Substitutions in an antibody Fv against archaeal prefoldin subunit alpha

Target, prefoldin subunit alpha from Archaea: MNKNDLLVKFAYLKEQGEIIVKNIAILEERLTETLIAKNTLEELKKVGKGELLVPIGGGCFIETELKNLDSVTINIGGGVSKEASVEESLSKLDENAENIRKMLMHTRENLSKIENDLAAVDKELRKQK

Starting Fv, numbered sequentially along each chain: VH: EVKLVESEGGLVQPGSSMKFSCTASGFFLRFYSMAWVRQVPGKGLEWVANISPAGGDTDYLDSLKSRFIISRDNAKNILYLQMSSLKSEDTATYYCAREDHVYTLGYWGQGTTLTVSS VL: DIVMTQSQKFMSTSVGDRVSVTCKASQNTGKYLAWYQQKPGQSPKALIYSATKRLSGVPDRFTGSGSGTDFTLTINNVQSEDLAYFCQQGYNGKLTFGGGTKLEIK

In silico complex, binder last:
């Protein structure tokens, strides 16, 4: 591989690495949101009924009263929501969290491959005289 | 926007140690070779050290190798320069710089001044 | 080790002139020569990499030329803020700067 090919590969690997790091950040945010939702639902299950603050956006909350916890509306992907029991919803949140963890593992493996290739190309570029 | 900000400099006595940090924003440090370069007021530029993207390869100006350590924390996006056994000739403005092309420092911090004096 | 020599420490010139700043390496490393500009009170700014290639955002009035051991930065249409220029080469993991050339604008 000549010097120009190595320079092109080096730039490509940096660009791909930046995309992957941004994707990891997105997945980490989704995992955090899923785990917070699970924890909140578990706490509500212990309480049963009571007052809670519902976020309406922009850092604004409205005080409400929980009427019942017999069913929960949960997003099942693709912008689709359905009603489910608390236990069914907790199970789905666990499944979602596990799927995100698997995606993170694979994405982190891809980043590691990019970093290894970047290091190899960098060494080769600096050896050429 | 790419930005490199060195930590505050200072006045220290000969024989002291000091550590500079350089905080990067607008890009991911982990993908770039980084360097420290220093400049005595009214004089030329002197390369101090560089470090590979992963941190596994470092190079130093020979006269500084025993006293200066370059390192990086890619998770925090911070580059470091540890300086020990400081001498008056180490008095300079220290720049953090990013390699945009092999051996070419495309982005520089604003610099931080170290004064080593009794 | 590589020594980078800028034999012209000072050059007198006028706004609008064409000026050539020279740089000589002690040996032919053949690859990684950069040019930097520094204005008073500011950090250096990279202009040229690989001897002839401009970095993004650098005006085309700056032209790098040369190979081997002899390199030139040509500055067309010198402006009142053009002050100091440094060459620099990388070799065997190390960077070496020239002593610099200051433009004195008349």

All structures and binding effects here are computed predictions, not experimental findings.

1. Q: Heavy Arg30 (CDR-H1) forms a salt bridge with target Glu115, heavy Asp57 (CDR-H2) has no steady contact, and light Tyr32 (CDR-L1) hydrogen-bonds to the backbone of target Leu125. With heavy p.Arg30Gln, heavy p.Asp57Tyr and light p.Tyr32Asp, would predicted binding get stronger?

A: No, it would weaken greatly, so the starting design remains the current lead. The variant cannot be placed reliably on the target. Losing both polar contacts may matter, but the substitutions cannot be judged separately.

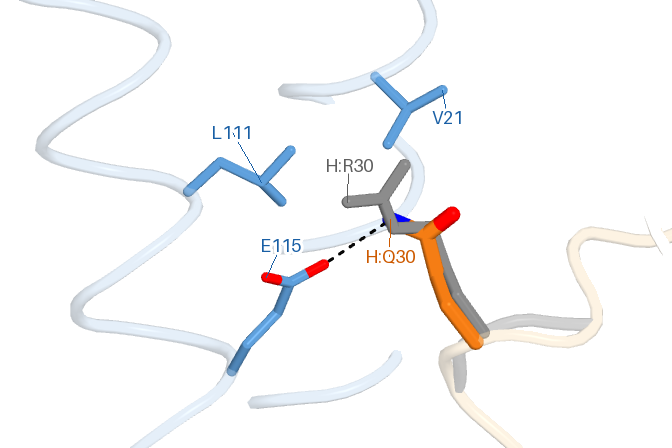
Heavy p.Arg30Gln near target Val21, Leu111 and Glu115, with the old side chain gray, the new one orange and target residues blue. Each close-up shows one of several predicted models, with close polar atoms joined by dashes; a bond that most other predictions lack is treated as absent in the text.

2. Q: Heavy Ser33 (CDR-H1) hydrogen-bonds to target Arg126. Is heavy p.Ser33Asp predicted to bind better or worse than the current lead?

A: Much worse, and it is dropped. No dependable pose emerges. Aspartate could in principle pair with arginine, so the loss in this setting is unexplained.

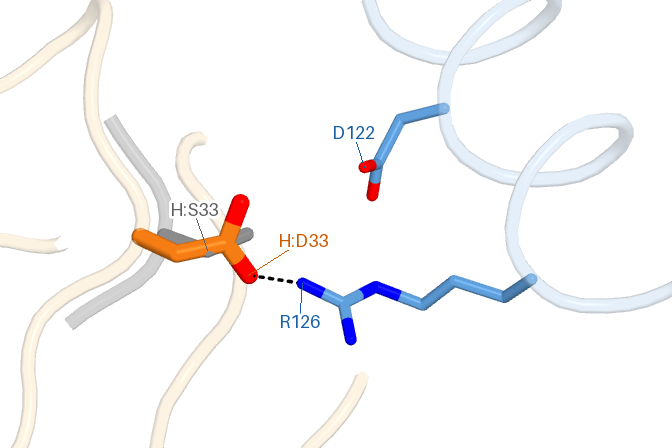
Heavy p.Ser33Asp with target Asp122 and Arg126.

3. Q: Heavy Pro53 (CDR-H2) makes no lasting contact. Which better describes heavy p.Pro53Leu in the model, a stronger binder or a weaker one?

A: A stronger one, and it becomes the current lead. Leucine rests against target Leu118 and Asp122. Its longer, nonpolar side chain probably covers helix surface that proline cannot reach.

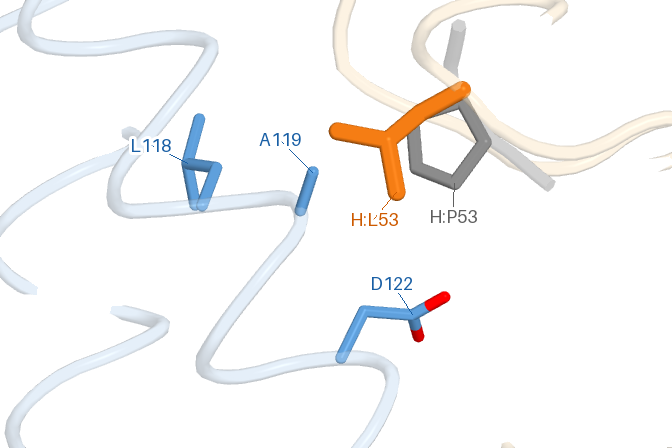
Heavy p.Pro53Leu with target Leu118, Ala119 and Asp122.

4. Q: In the current lead, light Tyr91 (CDR-L3) has no steady hold on the target. If we make light p.Tyr91Ser, do we lose predicted affinity?

A: No, it stays about level, and the lead is unchanged. Serine finds no partner either, which suggests the ring contributes little here.

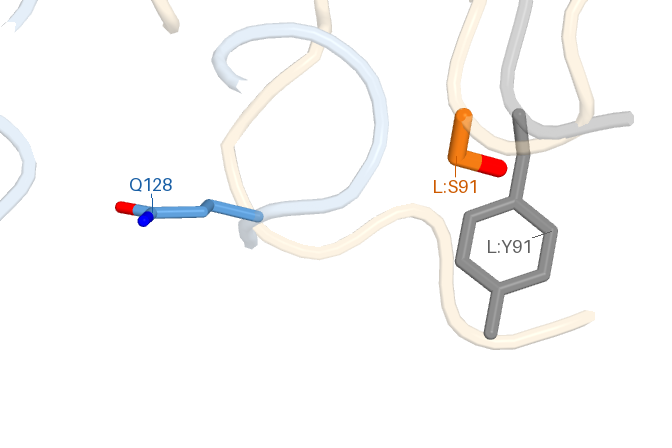
Light p.Tyr91Ser with target Gln128.

5. Q: Heavy Asp57 now forms a salt bridge with target Lys123, heavy Glu99 (CDR-H3) forms one with target Arg126, and light Tyr91 lacks a partner. Do heavy p.Asp57Asn, heavy p.Glu99Asp and light p.Tyr91His bring about stronger predicted binding?

A: No, binding weakens, and the set is dropped. Heavy Asn57 loses its bridge, while heavy Asp99 keeps its own. Light His91 hydrogen-bonds to target Gln128, and light Tyr32 reaches target Lys3. These gains may not repay the lost charge pair or the shorter acid, though neither cause is isolated.

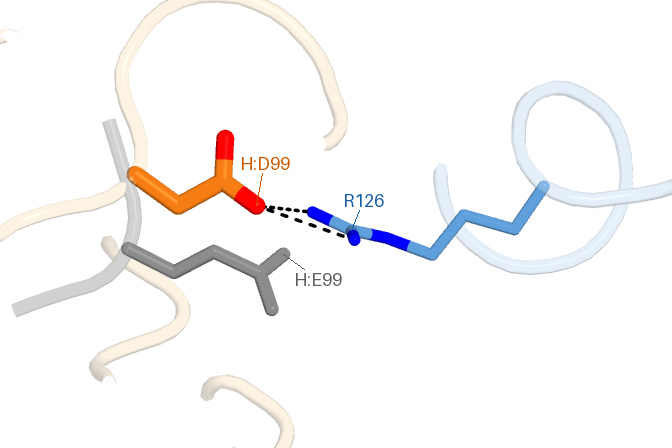
Heavy p.Glu99Asp with target Arg126.

6. Q: Heavy Tyr103 (CDR-H3) lies against target Arg126. If the binder carried heavy p.Tyr103Gly, would its predicted binding get stronger?

A: No, it would stay about the same, so tyrosine is kept. Glycine only grazes target Arg126. The ring seems dispensable, perhaps because heavy Ser33, Glu99 and Val102 also engage that arginine.

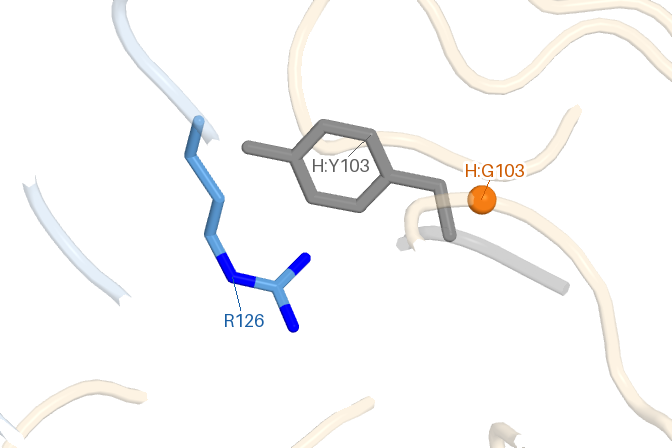
Heavy p.Tyr103Gly with target Arg126.

7. Q: Heavy Arg30 touches target Leu111 and bridges to Glu115. Heavy Phe31 (CDR-H1) covers target Lys14, Gly17, Glu18, Val21 and Leu118, and heavy Val102 (CDR-H3) meets target Arg126. With heavy p.Arg30Pro, p.Phe31Met and p.Val102Pro, is predicted binding better or worse?

A: Far worse, and none is kept. The pose shifts: heavy Pro30 only brushes target Glu115, and heavy Pro102 lands on target Leu7 and Phe10. Heavy Met31 gains a backbone hydrogen bond to target Lys14 but loses Val21. Heavy Phe28 trades target Glu18 and Lys22 for Leu111 and Glu115, and the heavy Asp57 bridge breaks. The prolines may distort their loops, but losing the aromatic ring could also be responsible.

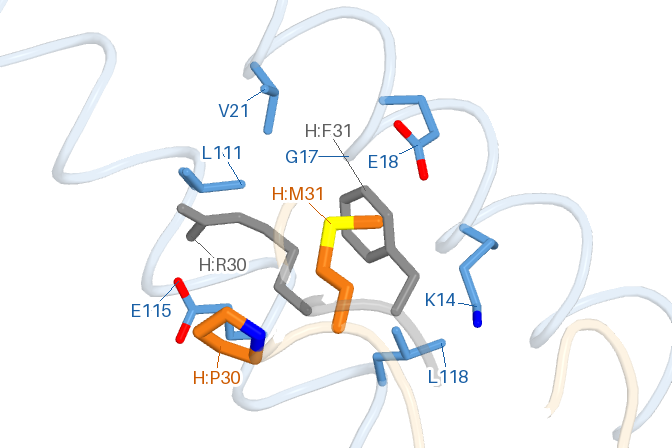
Heavy p.Phe31Met and p.Arg30Pro with target Lys14, Gly17, Glu18, Val21, Leu111, Glu115 and Leu118.

8. Q: Heavy Phe28 (CDR-H1) lies across target Glu18, Val21 and Lys22. Does heavy p.Phe28Ile make a stronger or a weaker binder in the model?

A: A weaker one, so phenylalanine stays. Isoleucine keeps target Glu18 and Val21 but misses Lys22. Being nonpolar is apparently not enough, and the ring's breadth probably helps it span neighboring helical turns.

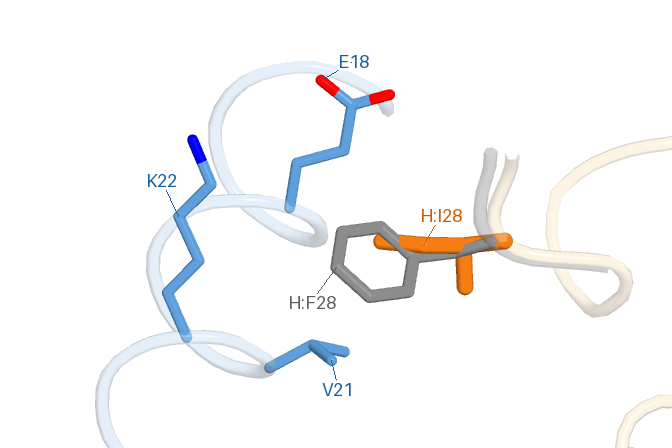
Heavy p.Phe28Ile with target Glu18, Val21 and Lys22.

9. Q: Heavy Arg30 sits against target Leu111 and pairs with Glu115. If we make heavy p.Arg30Leu, do we lose predicted affinity?

A: No, it is roughly preserved, and the lead stands. Leucine touches both target residues without a salt bridge, and light Tyr32 picks up target Lys129. Nonpolar contact appears able to stand in for the charge pair.

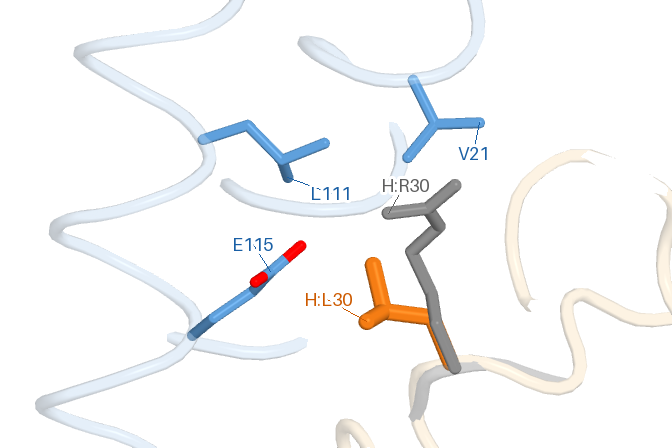
Heavy p.Arg30Leu with target Val21, Leu111 and Glu115.

10. Q: Heavy Ser33 hydrogen-bonds to target Arg126, heavy Gly55 (CDR-H2) has no steady contact, and light Tyr32 skims target Leu125 and Lys129. Do heavy p.Ser33Asp, heavy p.Gly55Leu and light p.Tyr32Trp bring about stronger predicted binding?

A: Yes, and all three enter the current lead. Heavy Asp33 forms a salt bridge with target Arg126, despite sitting near the like-charged Asp122. Heavy Leu55 covers target Ala119, and light Trp32 leans on target Arg126, a favorable kind of partner for an aromatic ring. Heavy Phe31 gains a backbone hydrogen bond to target Lys14, and heavy Ala54 meets target Glu115. Against this, the heavy Asp57 bridge goes and light Lys53 nears target Lys3.

The same aspartate fares badly alone in step 2, before heavy Leu53 is present. The added packing may support it here, but no single substitution can be credited.

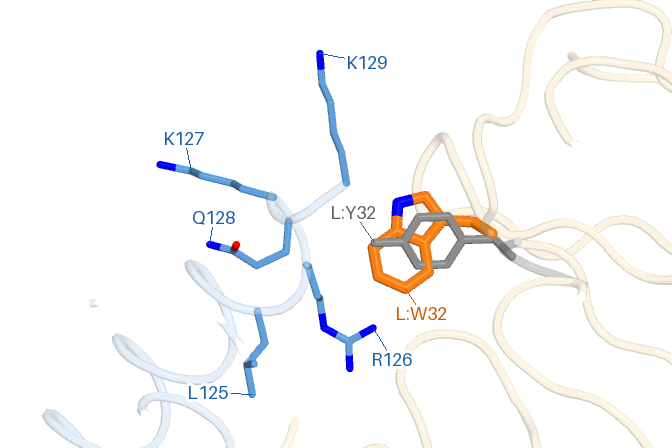
Light p.Tyr32Trp with target Leu125, Arg126, Lys127, Gln128 and Lys129.

11. Q: Light Asn92 (CDR-L3) has no regular target partner. With light p.Asn92Thr, would predicted binding get stronger?

A: No, it would hardly change, and asparagine remains. Threonine is also unengaged, which likely explains the tolerance. Light Trp32 adds contact with target Lys129, to no evident benefit.

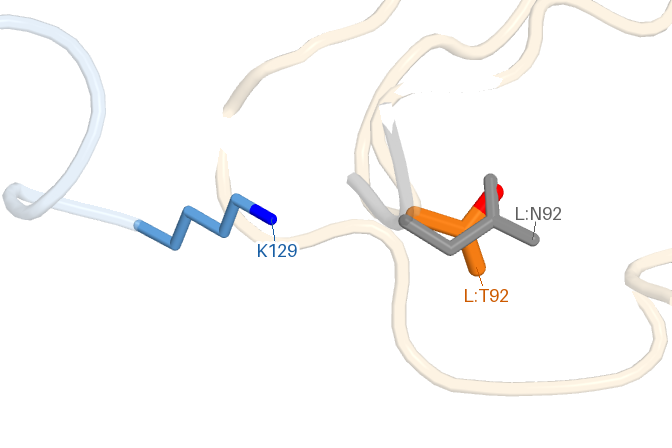
Light p.Asn92Thr with target Lys129.

12. Q: Heavy Tyr32 (CDR-H1) rests on target Lys14. Is heavy p.Tyr32Trp predicted to bind better or worse than the current lead?

A: Neither; it is about the same and is not adopted. Tryptophan meets the same lysine, while heavy Phe31 loses its packing there. The larger ring seems merely to redistribute contact.

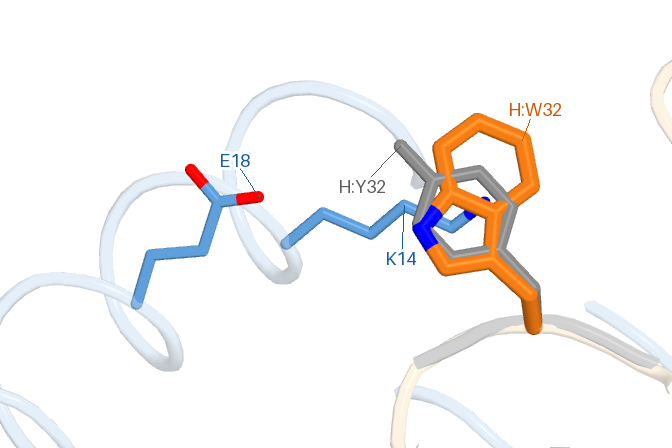
Heavy p.Tyr32Trp with target Lys14 and Glu18.

13. Q: Heavy Phe28 spans target Glu18, Val21 and Lys22. Heavy Phe31 sits among target Lys14, Gly17, Glu18, Val21, Leu111 and Leu118, and heavy Leu53 touches target Phe10, Leu118 and Asp122. Do heavy p.Phe28Val, p.Phe31Tyr and p.Leu53Gln give a stronger or a weaker predicted binder?

A: A much weaker one, and the lead holds. In a different pose, heavy Val28 has no steady contact, heavy Tyr31 retains only target Val21 and Leu111, and heavy Gln53 scarcely reaches target Lys14 and Leu118. Shrinking one nonpolar anchor while making the others more polar probably undoes the fit.

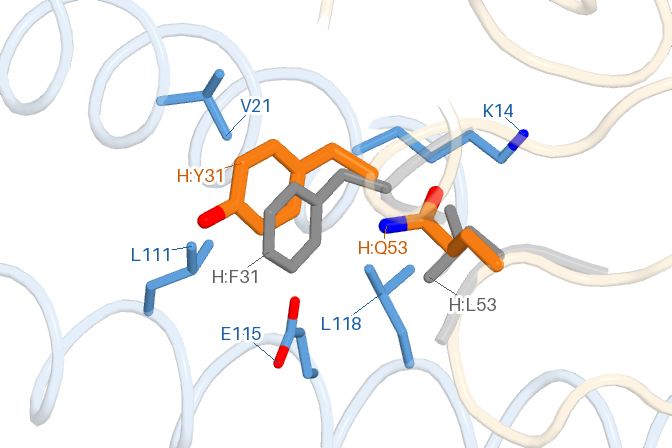
Heavy p.Phe31Tyr and p.Leu53Gln with target Lys14, Val21, Leu111, Glu115 and Leu118, the old binder laid onto the new pose.

14. Q: Heavy Glu99 forms a salt bridge with target Arg126. If we make heavy p.Glu99Arg, do we lose predicted affinity?

A: Yes, it falls, so glutamate stays. The new arginine finds no partner, and heavy Tyr103 and light Trp32 also lose target Arg126. Reversing the charge likely repels that residue and unsettles the contacts around it.

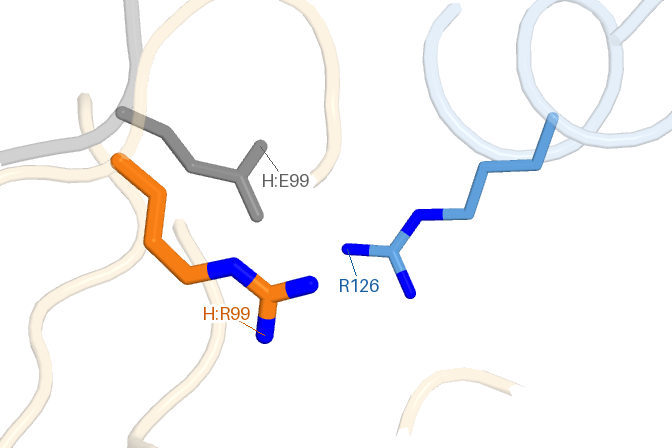
Heavy p.Glu99Arg with target Arg126.

15. Q: Heavy Phe28 covers target Glu18, Val21 and Lys22, heavy Arg30 touches target Val21 and bridges to Glu115, and heavy Tyr103 meets target Arg126. Do heavy p.Phe28Gln, p.Arg30Gly and p.Tyr103Glu bring about stronger predicted binding?

A: No, binding weakens sharply, and the set is discarded. The model settles on no trustworthy pose. Step 8 makes the loss of heavy Phe28 a plausible cause, but glycine also removes packing, and glutamate adds charge to an already acidic part of the binder.

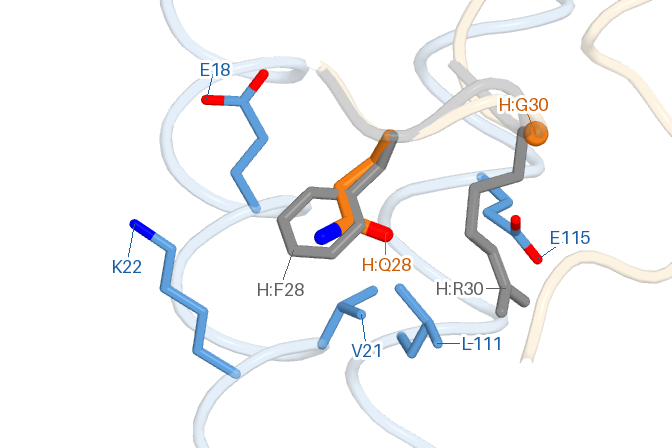
Heavy p.Phe28Gln and p.Arg30Gly with target Glu18, Val21, Lys22, Leu111 and Glu115, the variant laid onto the earlier design's pose.

16. Q: Heavy Tyr32 contacts target Lys14, while heavy Glu99 bridges to target Arg126 and heavy Tyr103 lies against it. With heavy p.Tyr32Ala, p.Glu99Asn and p.Tyr103Ile, would predicted binding get stronger?

A: No, it would be far weaker, and the lead is retained. The binder's placement becomes uncertain. Removing a ring at one site and both a charge and a ring at another may loosen too much at once.

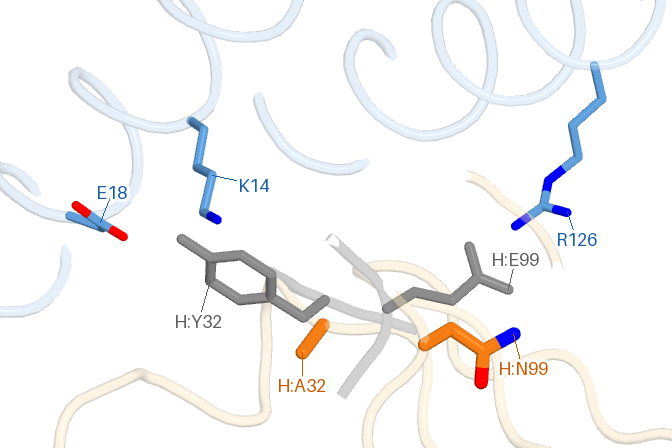
Heavy p.Tyr32Ala and p.Glu99Asn with target Lys14, Glu18 and Arg126.

17. Q: Light Gly93 (CDR-L3) makes no steady contact. Is light p.Gly93Asp predicted to bind better or worse?

A: Neither, it is about equal, so glycine stays. Aspartate just brushes target Arg126, and light Tyr91 reaches target Lys129. The acid is probably too peripheral to form a useful charge pair.

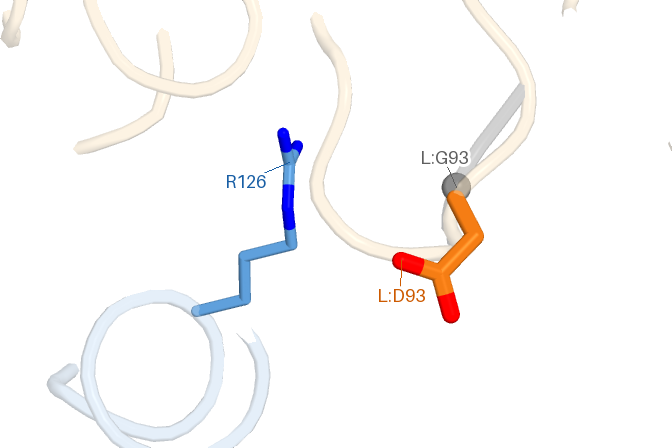
Light p.Gly93Asp with target Arg126.

The best design overall comes from step 10 and carries heavy p.Ser33Asp, p.Pro53Leu and p.Gly55Leu with light p.Tyr32Trp. It is predicted to bind far better than the starting design, with a confidently modelled interface.

Final Fv: VH: EVKLVESEGGLVQPGSSMKFSCTASGFFLRFYDMAWVRQVPGKGLEWVANISLALGDTDYLDSLKSRFIISRDNAKNILYLQMSSLKSEDTATYYCAREDHVYTLGYWGQGTTLTVSS VL: DIVMTQSQKFMSTSVGDRVSVTCKASQNTGKWLAWYQQKPGQSPKALIYSATKRLSGVPDRFTGSGSGTDFTLTINNVQSEDLAYFCQQGYNGKLTFGGGTKLEIK

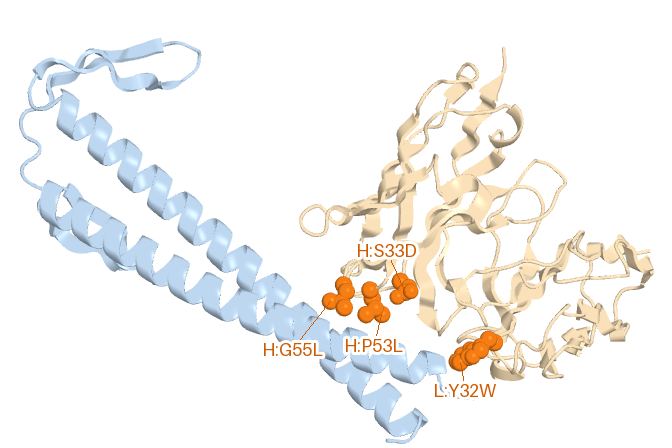
The whole final complex, with the target pale blue, the binder pale orange and side chains that differ from the start as orange spheres.

The predictions favor broad nonpolar side chains against the target's helices: heavy Phe28 over target Glu18, Val21 and Lys22, heavy Phe31 between target Val21 and Leu118, and heavy Leu53 against target Phe10, Leu118 and Asp122. Heavy position 30 accepts arginine or leucine, and heavy position 32 either tyrosine or tryptophan.

They also favor acidic and aromatic partners for target Arg126, with heavy Glu99 the best supported. Heavy Asp33 and light Trp32 at this site, along with heavy Leu55 on target Ala119, are supported only as a set. Heavy position 103 and light positions 91 to 93 tolerate the single substitutions tried, without gain.

The predictions argue against a smaller side chain at heavy 28, a positive charge at heavy 99, heavy Asp33 without its supporting changes, and combinations that strip several anchors at once or put prolines at heavy 30 and 102.